The target is a universal stress protein family protein from Oxalobacteraceae: MIVALTGMDGNRDVSDLAEELALLRVAAGNRVLLVCPDPGAYDPQLYDDLVVDASRPVDCGASPADAALARAGVIVALLRREELERPNHAPLLERLREAQRANPGARVLVTVAHGSEPLSAHQTGCVLVFVAQLPGARLADMLILDEQGAYHSHHSELEPAMYKTANVLCAPEVRHLYREVFNR

The starting design is a 64-residue minibinder: MKKKKINSLVIMDEDGEEYQVFDVSIDDDGKIDVEEFDVPESLKEKSDRITKRMKEAVEKENKQ

Here is the predicted structure of the unmutated complex.
């Protein structure tokens, strides 16, 4: 499956999240191609999954990474907490809407990178407004579970030999996002 | 001792060239092994960071 991760221009957390999902997918017993930037020609018989870091540099015009959004089975849009209350989401929304028009089969998941502090009610509202502007997009459960929720990673989704490796590789929030991306 | 390859990570550069980063295998004793590969200098920092994370996780798994 092709999974493409994107965010606001200059969001370096996109690259880190792409690496984490790729590592979890490898731990699940797969041959994974990690792509930065645009996935060109590749042999789909050689890879179980492609994880595409479709992040964009600051002050970027056209980016080759946008081609990945048109080919993905899942698009993950990662916002940062500090971005939620700023009015500059229009370029990202336009790119995601364009990708949805070119790729109507893609699942679009929106998530938020945040620290130890839960989102405020206002910040949560900002995320919901963003998601509402993308037809059929979903807010990832990772946001909902961070405040005081418990979450669980079920080891049955992983290769048995790699069982505890996933718990060391990534935070519980990332493992939950992995499940939403790959187990649907 | 026989090894069974169970997964791998490959990175593609901006020119579309694919470089094997590591393979993960298991021997008959259940020991997990990470075989790393050389990558171009432009990818080395990223490759080393990712491989280090996998090796550290595998070492913890093997020591338990």
């Amino acid at each position: 499956m092709i999974v493409a991760l994107t965010g606001m221009d200059g969001n370096r957390d996109v690259s880190d999240l792409a690496e984490e999902l790729a590592l979890l997918r490898v731990a699940a017993g797969n041959r994974v191609l990690l792509v930065c930037p645009d996935p060109g020609a590749y042999d789909p018989q050689l890879y179980d999954d492609l994880v595409v870091d479709a992040s964009r540099p600051v002050d970027c015009g056209a980016s080759p990474a946008d081609a990945a959004l048109a080919r993905a089975g899942v698009i993950v849009a990662l916002l940062r907490r500090e971005e939620l209350e700023r009015p500059n989401h229009a370029p990202l929304l336009e790119r995601l809407r364009e990708a949805q028009r070119a790729n109507p089969g893609a699942r679009v998941l929106v998530t938020v990178a945040h620290g130890s502090e839960p989102l405020s009610a206002h910040q949560t509202g900002c995320v919901l407004v963003f998601v509402a502007q993308l037809p059929g997009a979903r807010l990832a459960d990772m946001l909902i579970l961070d405040e005081q929720g418990a979450y669980h990673s079920h080891h049955s989704e992983l290769e048995p030999a790699m069982y505890k490796t996933a718990n060391v590789l990534c935070a519980p929030e990332v493992r939950h996002l992995y499940r939403e991306v790959f187990n649907r | 001792m026989k090894k069974k390859k169970i997964n791998s990570l490959v990175i593609m550069d901006e020119d579309g060239e694919e470089y094997q980063v590591f393979d993960v295998s298991i021997d008959d004793d259940g020991k997990i092994d990470v075989e790393e590969f050389d990558v171009p200098e432009s990818l080395k920092e990223k490759s080393d960071r990712i491989t280090k994370r996998m090796k550290e996780a595998v070492e913890k798994e093997n020591k338990q």

The site centres on an exposed target strand, Asn30 to Cys36, which pairs with the binder's first strand. Beside it, a target helix presents acidic Glu19 and Glu20 and nonpolar Leu23 and Val26. Target Tyr47 meets the binder's first and second strands, while the target stretch from Ala161 to Leu169 meets the binder's helix and several strand side chains. Nothing here has been tested experimentally: structures and binding effects alike are computed.

What happens on changing Asn7 to Ser in the binder's first strand?

Prediction: The design ranks far better, and Ser7 is carried forward. Both residues hydrogen-bond to the backbone of target Val26 and rest against Val26, Gly29 and Asn30, so the contacts alone do not explain the gain. A smaller polar side chain may fit more easily where the target turns from helix into strand.

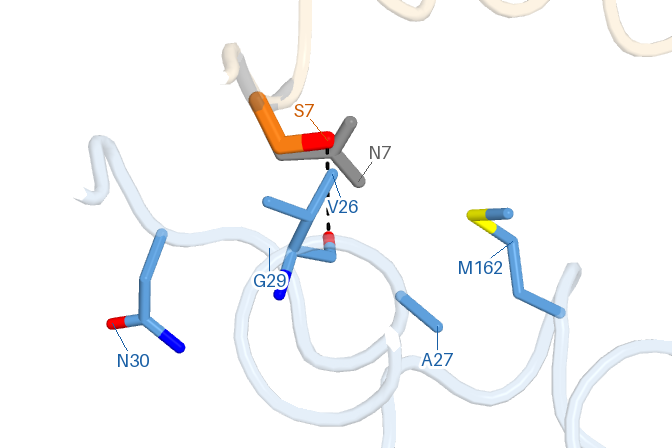
Asn7 to Ser, with the old side chain gray, the new one orange, and target residues including Val26, Gly29 and Asn30 blue. Here and below, any dashes link polar atoms that lie close in one sampled model; the description keeps to bonds found in a majority of the models.

How does Gln20 to Ser, in the binder's second strand, compare with the best design so far?

Prediction: It ranks about the same and is not kept. Gln20 only grazes target Arg31, and serine finds no lasting partner, which suggests that this position contributes little.

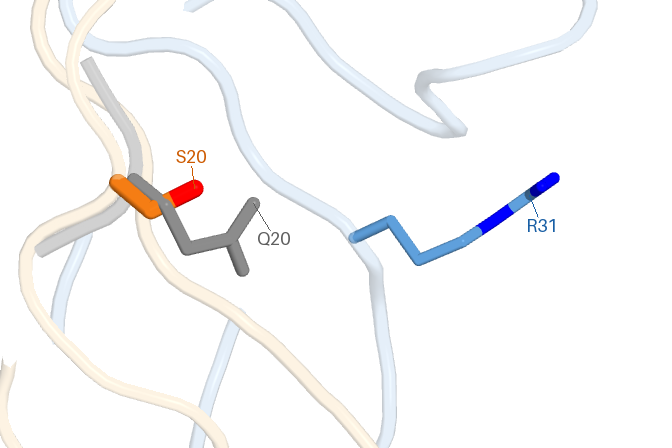
Gln20 to Ser beside target Arg31.

What does Arg53 to Met do in the binder's helix?

Prediction: The replacement is predicted to be tolerated, without gain, so Arg53 stays. Methionine keeps the contact with target Leu23 but gives up the salt bridge to Glu20 and the hydrogen bond to the Leu169 backbone. New salt bridges, from binder Lys46 to target Glu19 and binder Arg49 to target Glu20, may compensate.

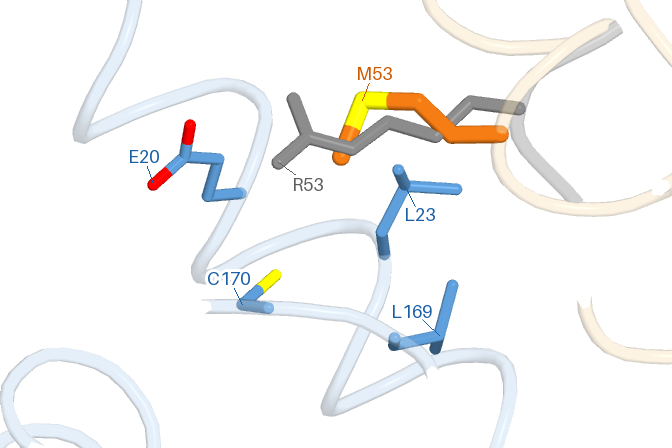
Arg53 to Met with target Glu20, Leu23 and Leu169.

Does Ile26 to Leu, in the binder's second strand, make a difference?

Prediction: The ranking hardly moves, and Ile26 remains. These equally sized nonpolar residues differ in branching, but each touches target Ala161.

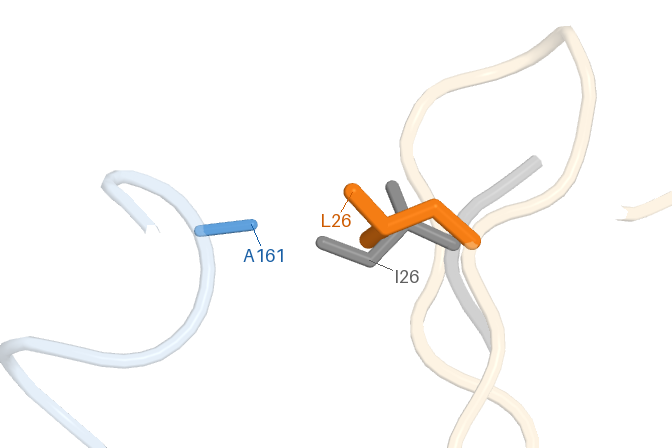
Ile26 to Leu next to target Ala161.

On the same strand, what follows from Glu18 to Met?

Prediction: Predicted affinity is essentially unchanged, and Glu18 is retained. Both side chains lie against target Leu33 and Tyr47. Methionine loses the hydrogen bond to Tyr47 and reaches target Tyr42, possibly an even trade of polar for nonpolar contact.

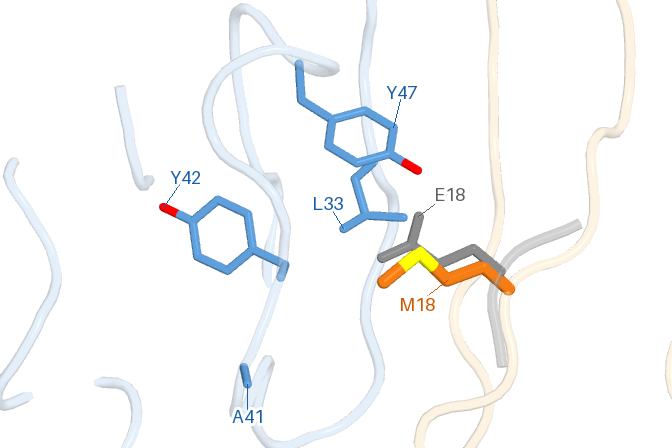
Glu18 to Met among target Leu33, Tyr42 and Tyr47.

How does the binder's helix respond to Glu61 to Asp?

Prediction: This step ranks level with the best design so far and is set aside. The shorter acid preserves the contact with target Lys164 and the hydrogen bond to the Thr165 backbone. It also settles against Thr165 and bonds to its side chain, with no evident benefit.

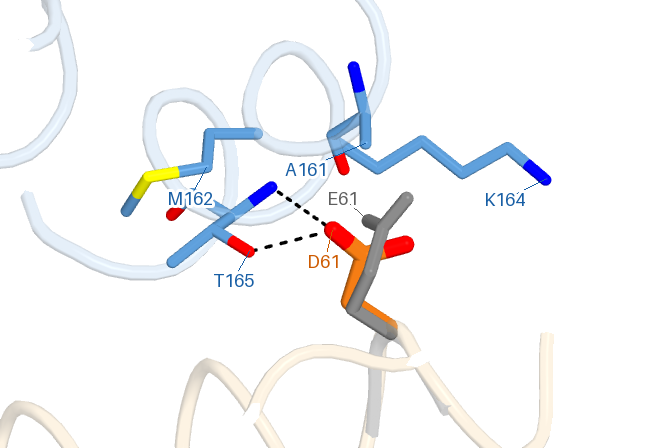
Glu61 to Asp near target Lys164 and Thr165.

What about an aromatic residue there, Glu61 to Tyr?

Prediction: Predicted binding stays much the same, so Glu61 is kept. Tyrosine still leans on target Lys164 but lacks the hydrogen bond to the Thr165 backbone. Together with the previous step, this suggests that neither that bond nor the negative charge is essential.

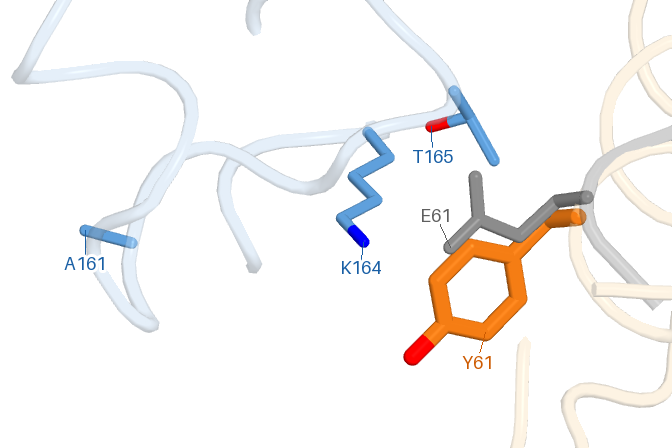
Glu61 to Tyr with target Ala161, Lys164 and Thr165.

What is the effect of Ile50 to Val, also in the binder's helix?

Prediction: There is no appreciable change in rank, and Ile50 stays. Valine is one carbon smaller yet still reaches target Glu19 and Leu23, so the extra bulk seems dispensable.

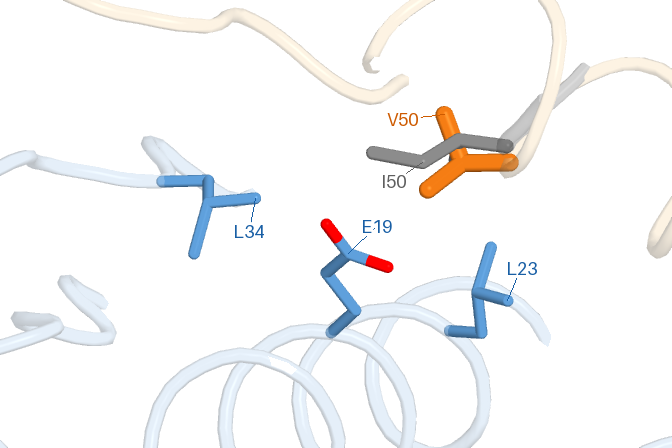
Ile50 to Val beside target Glu19 and Leu23.

Further along that helix, how does Ala57 to Leu fare?

Prediction: Leucine is predicted to be tolerated but offers no advantage, and it is not adopted. It keeps alanine's contact with target Leu169 and exchanges Val168 for Leu23. Binder Phe22 and Ile50 meanwhile lose touch with Leu23, so the larger side chain may simply redistribute the packing.

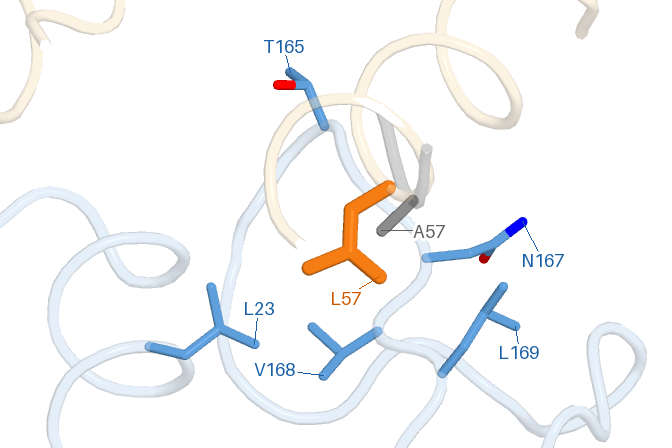
Ala57 to Leu among target Leu23, Val168 and Leu169.

Back in the binder's first strand, what comes of Ser7 to Asp?

Prediction: Predicted affinity decreases sharply, and Ser7 remains. Aspartate loses serine's hydrogen bond to the backbone of target Val26 and bonds to the backbone of Gly29 and Asn30 instead. A carboxylate cannot donate a hydrogen bond as a hydroxyl can, and stripping water from its charge is costly. Either could count against it at this turn, as could its asparagine-like size.

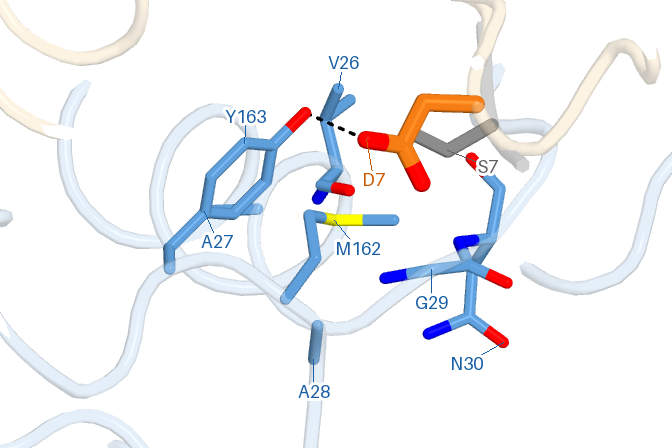
Ser7 to Asp with target residues Val26 through Asn30.

In the same strand, what does Val10 to Pro bring?

Prediction: This replacement is predicted to be severely damaging and is dropped. Valine pairs through its backbone with target Val32 and Leu34. Proline still touches target Leu33 and Tyr47, but it has no amide hydrogen, and the bond to Val32 disappears. Binder Ser8 also loses its backbone bond to target Asn30, so disrupted strand pairing is the likely cause.

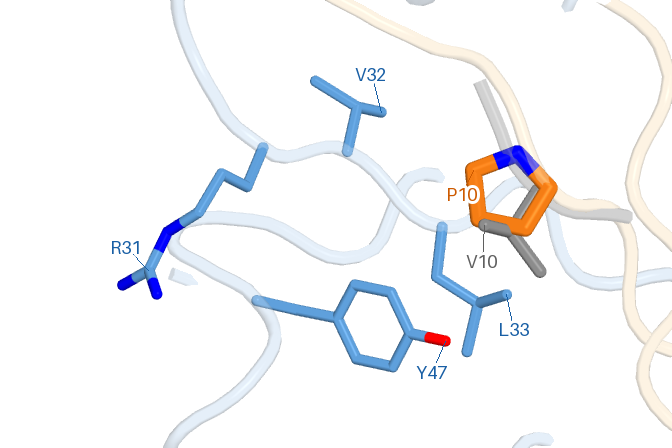
Val10 to Pro near target Val32, Leu33 and Tyr47.

And what does Val10 to Ser bring at that position?

Prediction: Predicted affinity increases, and Ser10 joins Ser7 in the best design so far. Serine preserves the backbone bonds to target Val32 and Leu34 and the contact with Tyr47, while giving up valine's contact with Leu33. No new contact accounts for the gain. Set beside proline, it suggests that an intact backbone pairing matters more here than nonpolar bulk.

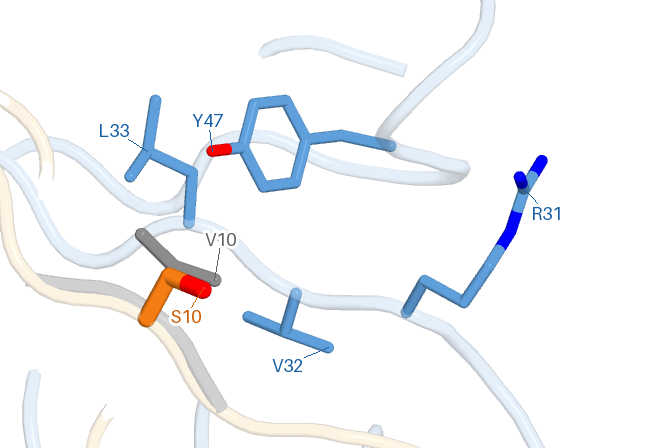
Val10 to Ser near target Val32, Leu33 and Tyr47.

Where does Ile32 to Leu, in the binder's third strand, leave the design?

Prediction: It ranks about where it did, and Ile32 is retained. Either isomer sits against target Met162, whose flexible side chain can plausibly accommodate both shapes.

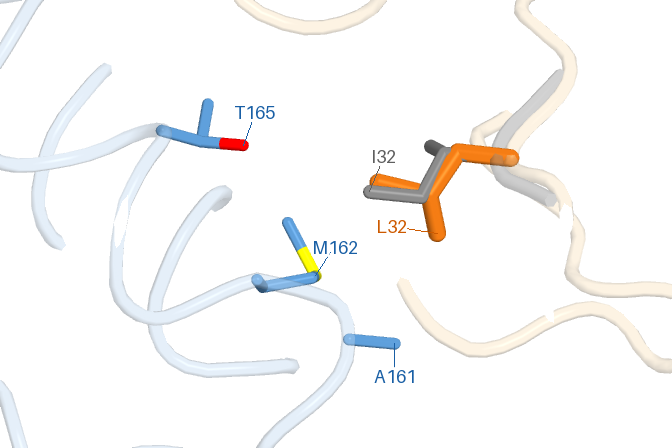
Ile32 to Leu next to target Met162.

What results from Met12 to Phe in the binder's first strand?

Prediction: This step is predicted to weaken binding, so Met12 stays. Both residues contact target Leu33, Val35 and Pro39 and pair with the Leu34 backbone. Phenylalanine adds a backbone bond to target Cys36, while binder Glu18 loses contact with Leu33. The contacts give no clear explanation, though a rigid ring may suit this surface less well than a flexible chain.

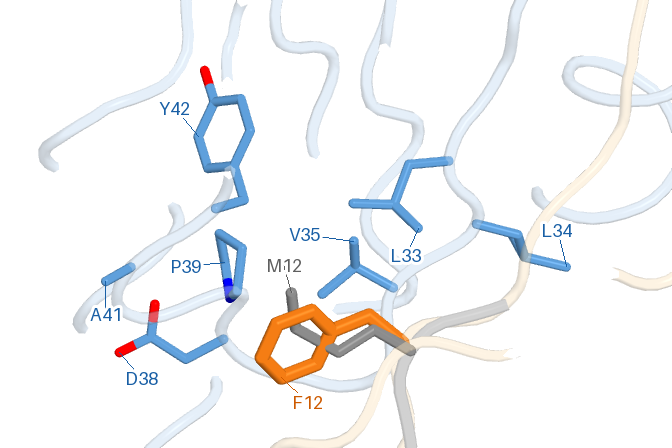
Met12 to Phe among target Leu33, Val35 and Pro39.

Earlier in that strand, how does Ile6 to Arg compare?

Prediction: The design ranks worse, and Ile6 is kept. Isoleucine nestles against target Met162, whereas arginine only brushes Gly29. Losing that nonpolar contact probably explains the decline, even though binder Ile26 now reaches Met162.

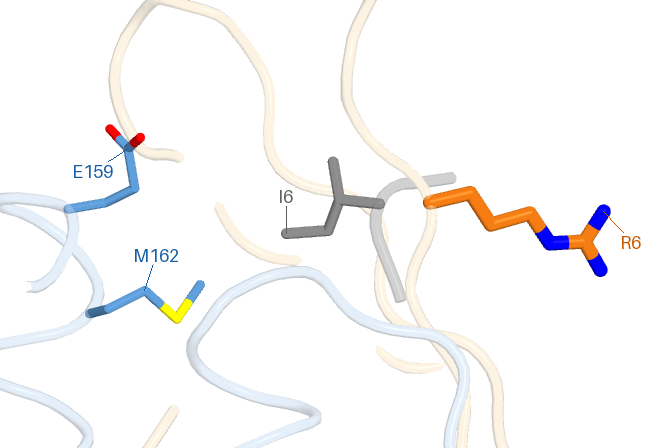
Ile6 to Arg with target Glu159 and Met162.

One position along the binder, what is the effect of Ser7 to Arg?

Prediction: Predicted affinity decreases, and Ser7 stays. Arginine hydrogen-bonds to the backbone of target Ala27 in place of Val26, and it still touches Gly29 but no longer Val26 or Asn30. It appears too long to tuck into the turn. Serine outranks every larger residue tried here, but aspartate's heavier penalty suggests that chemistry matters as well as size.

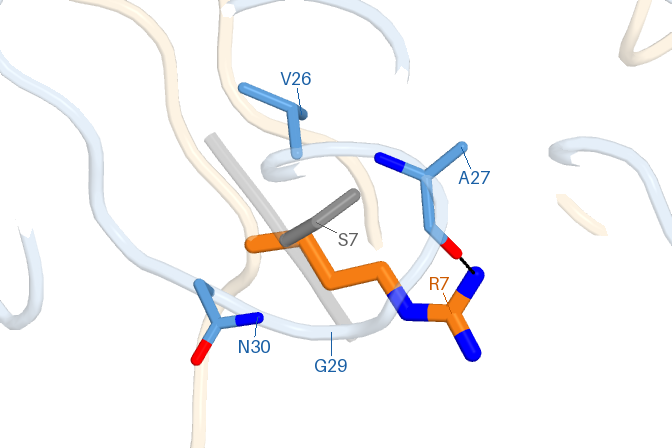
Ser7 to Arg beside target Val26, Ala27, Gly29 and Asn30.

The best design overall carries Asn7 to Ser and Val10 to Ser. It ranks far better than the start, and its interface is predicted with confidence.

Its sequence is: MKKKKISSLSIMDEDGEEYQVFDVSIDDDGKIDVEEFDVPESLKEKSDRITKRMKEAVEKENKQ

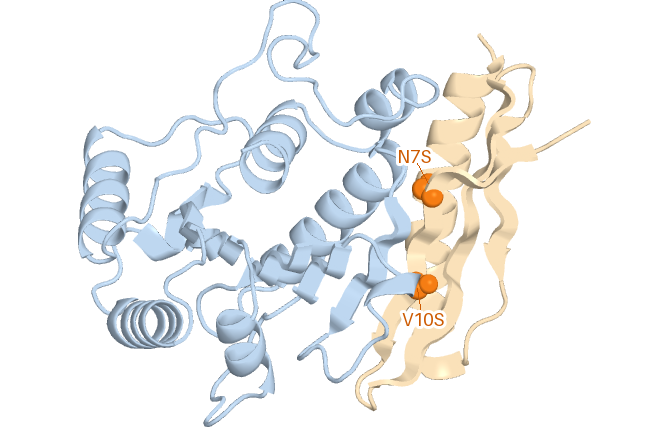
The whole final complex, with the target pale blue, the binder pale orange, and the side chains that differ from the start as orange spheres.

For this target, the predictions favor a binder whose first strand pairs with the backbone of target Asn30, Val32 and Leu34 through binder positions 8 and 10. They prefer serine at position 7, where a small neutral hydrogen-bond donor meets the target Val26 backbone, and serine over valine at position 10. On either side they favor nonpolar side chains: isoleucine at 6 against target Met162, and flexible methionine at 12 against target Leu33, Val35 and Pro39.

The binder's helix and other strands cover target Leu23, Met162 and Leu169 with nonpolar groups and offer arginines to Glu19 and Glu20. These regions appear more forgiving, since every single replacement tried there leaves the ranking about the same. The changes to avoid, by these predictions, all lie in the first strand: arginine at 6; asparagine, aspartate or arginine at 7; proline at 10; and phenylalanine at 12.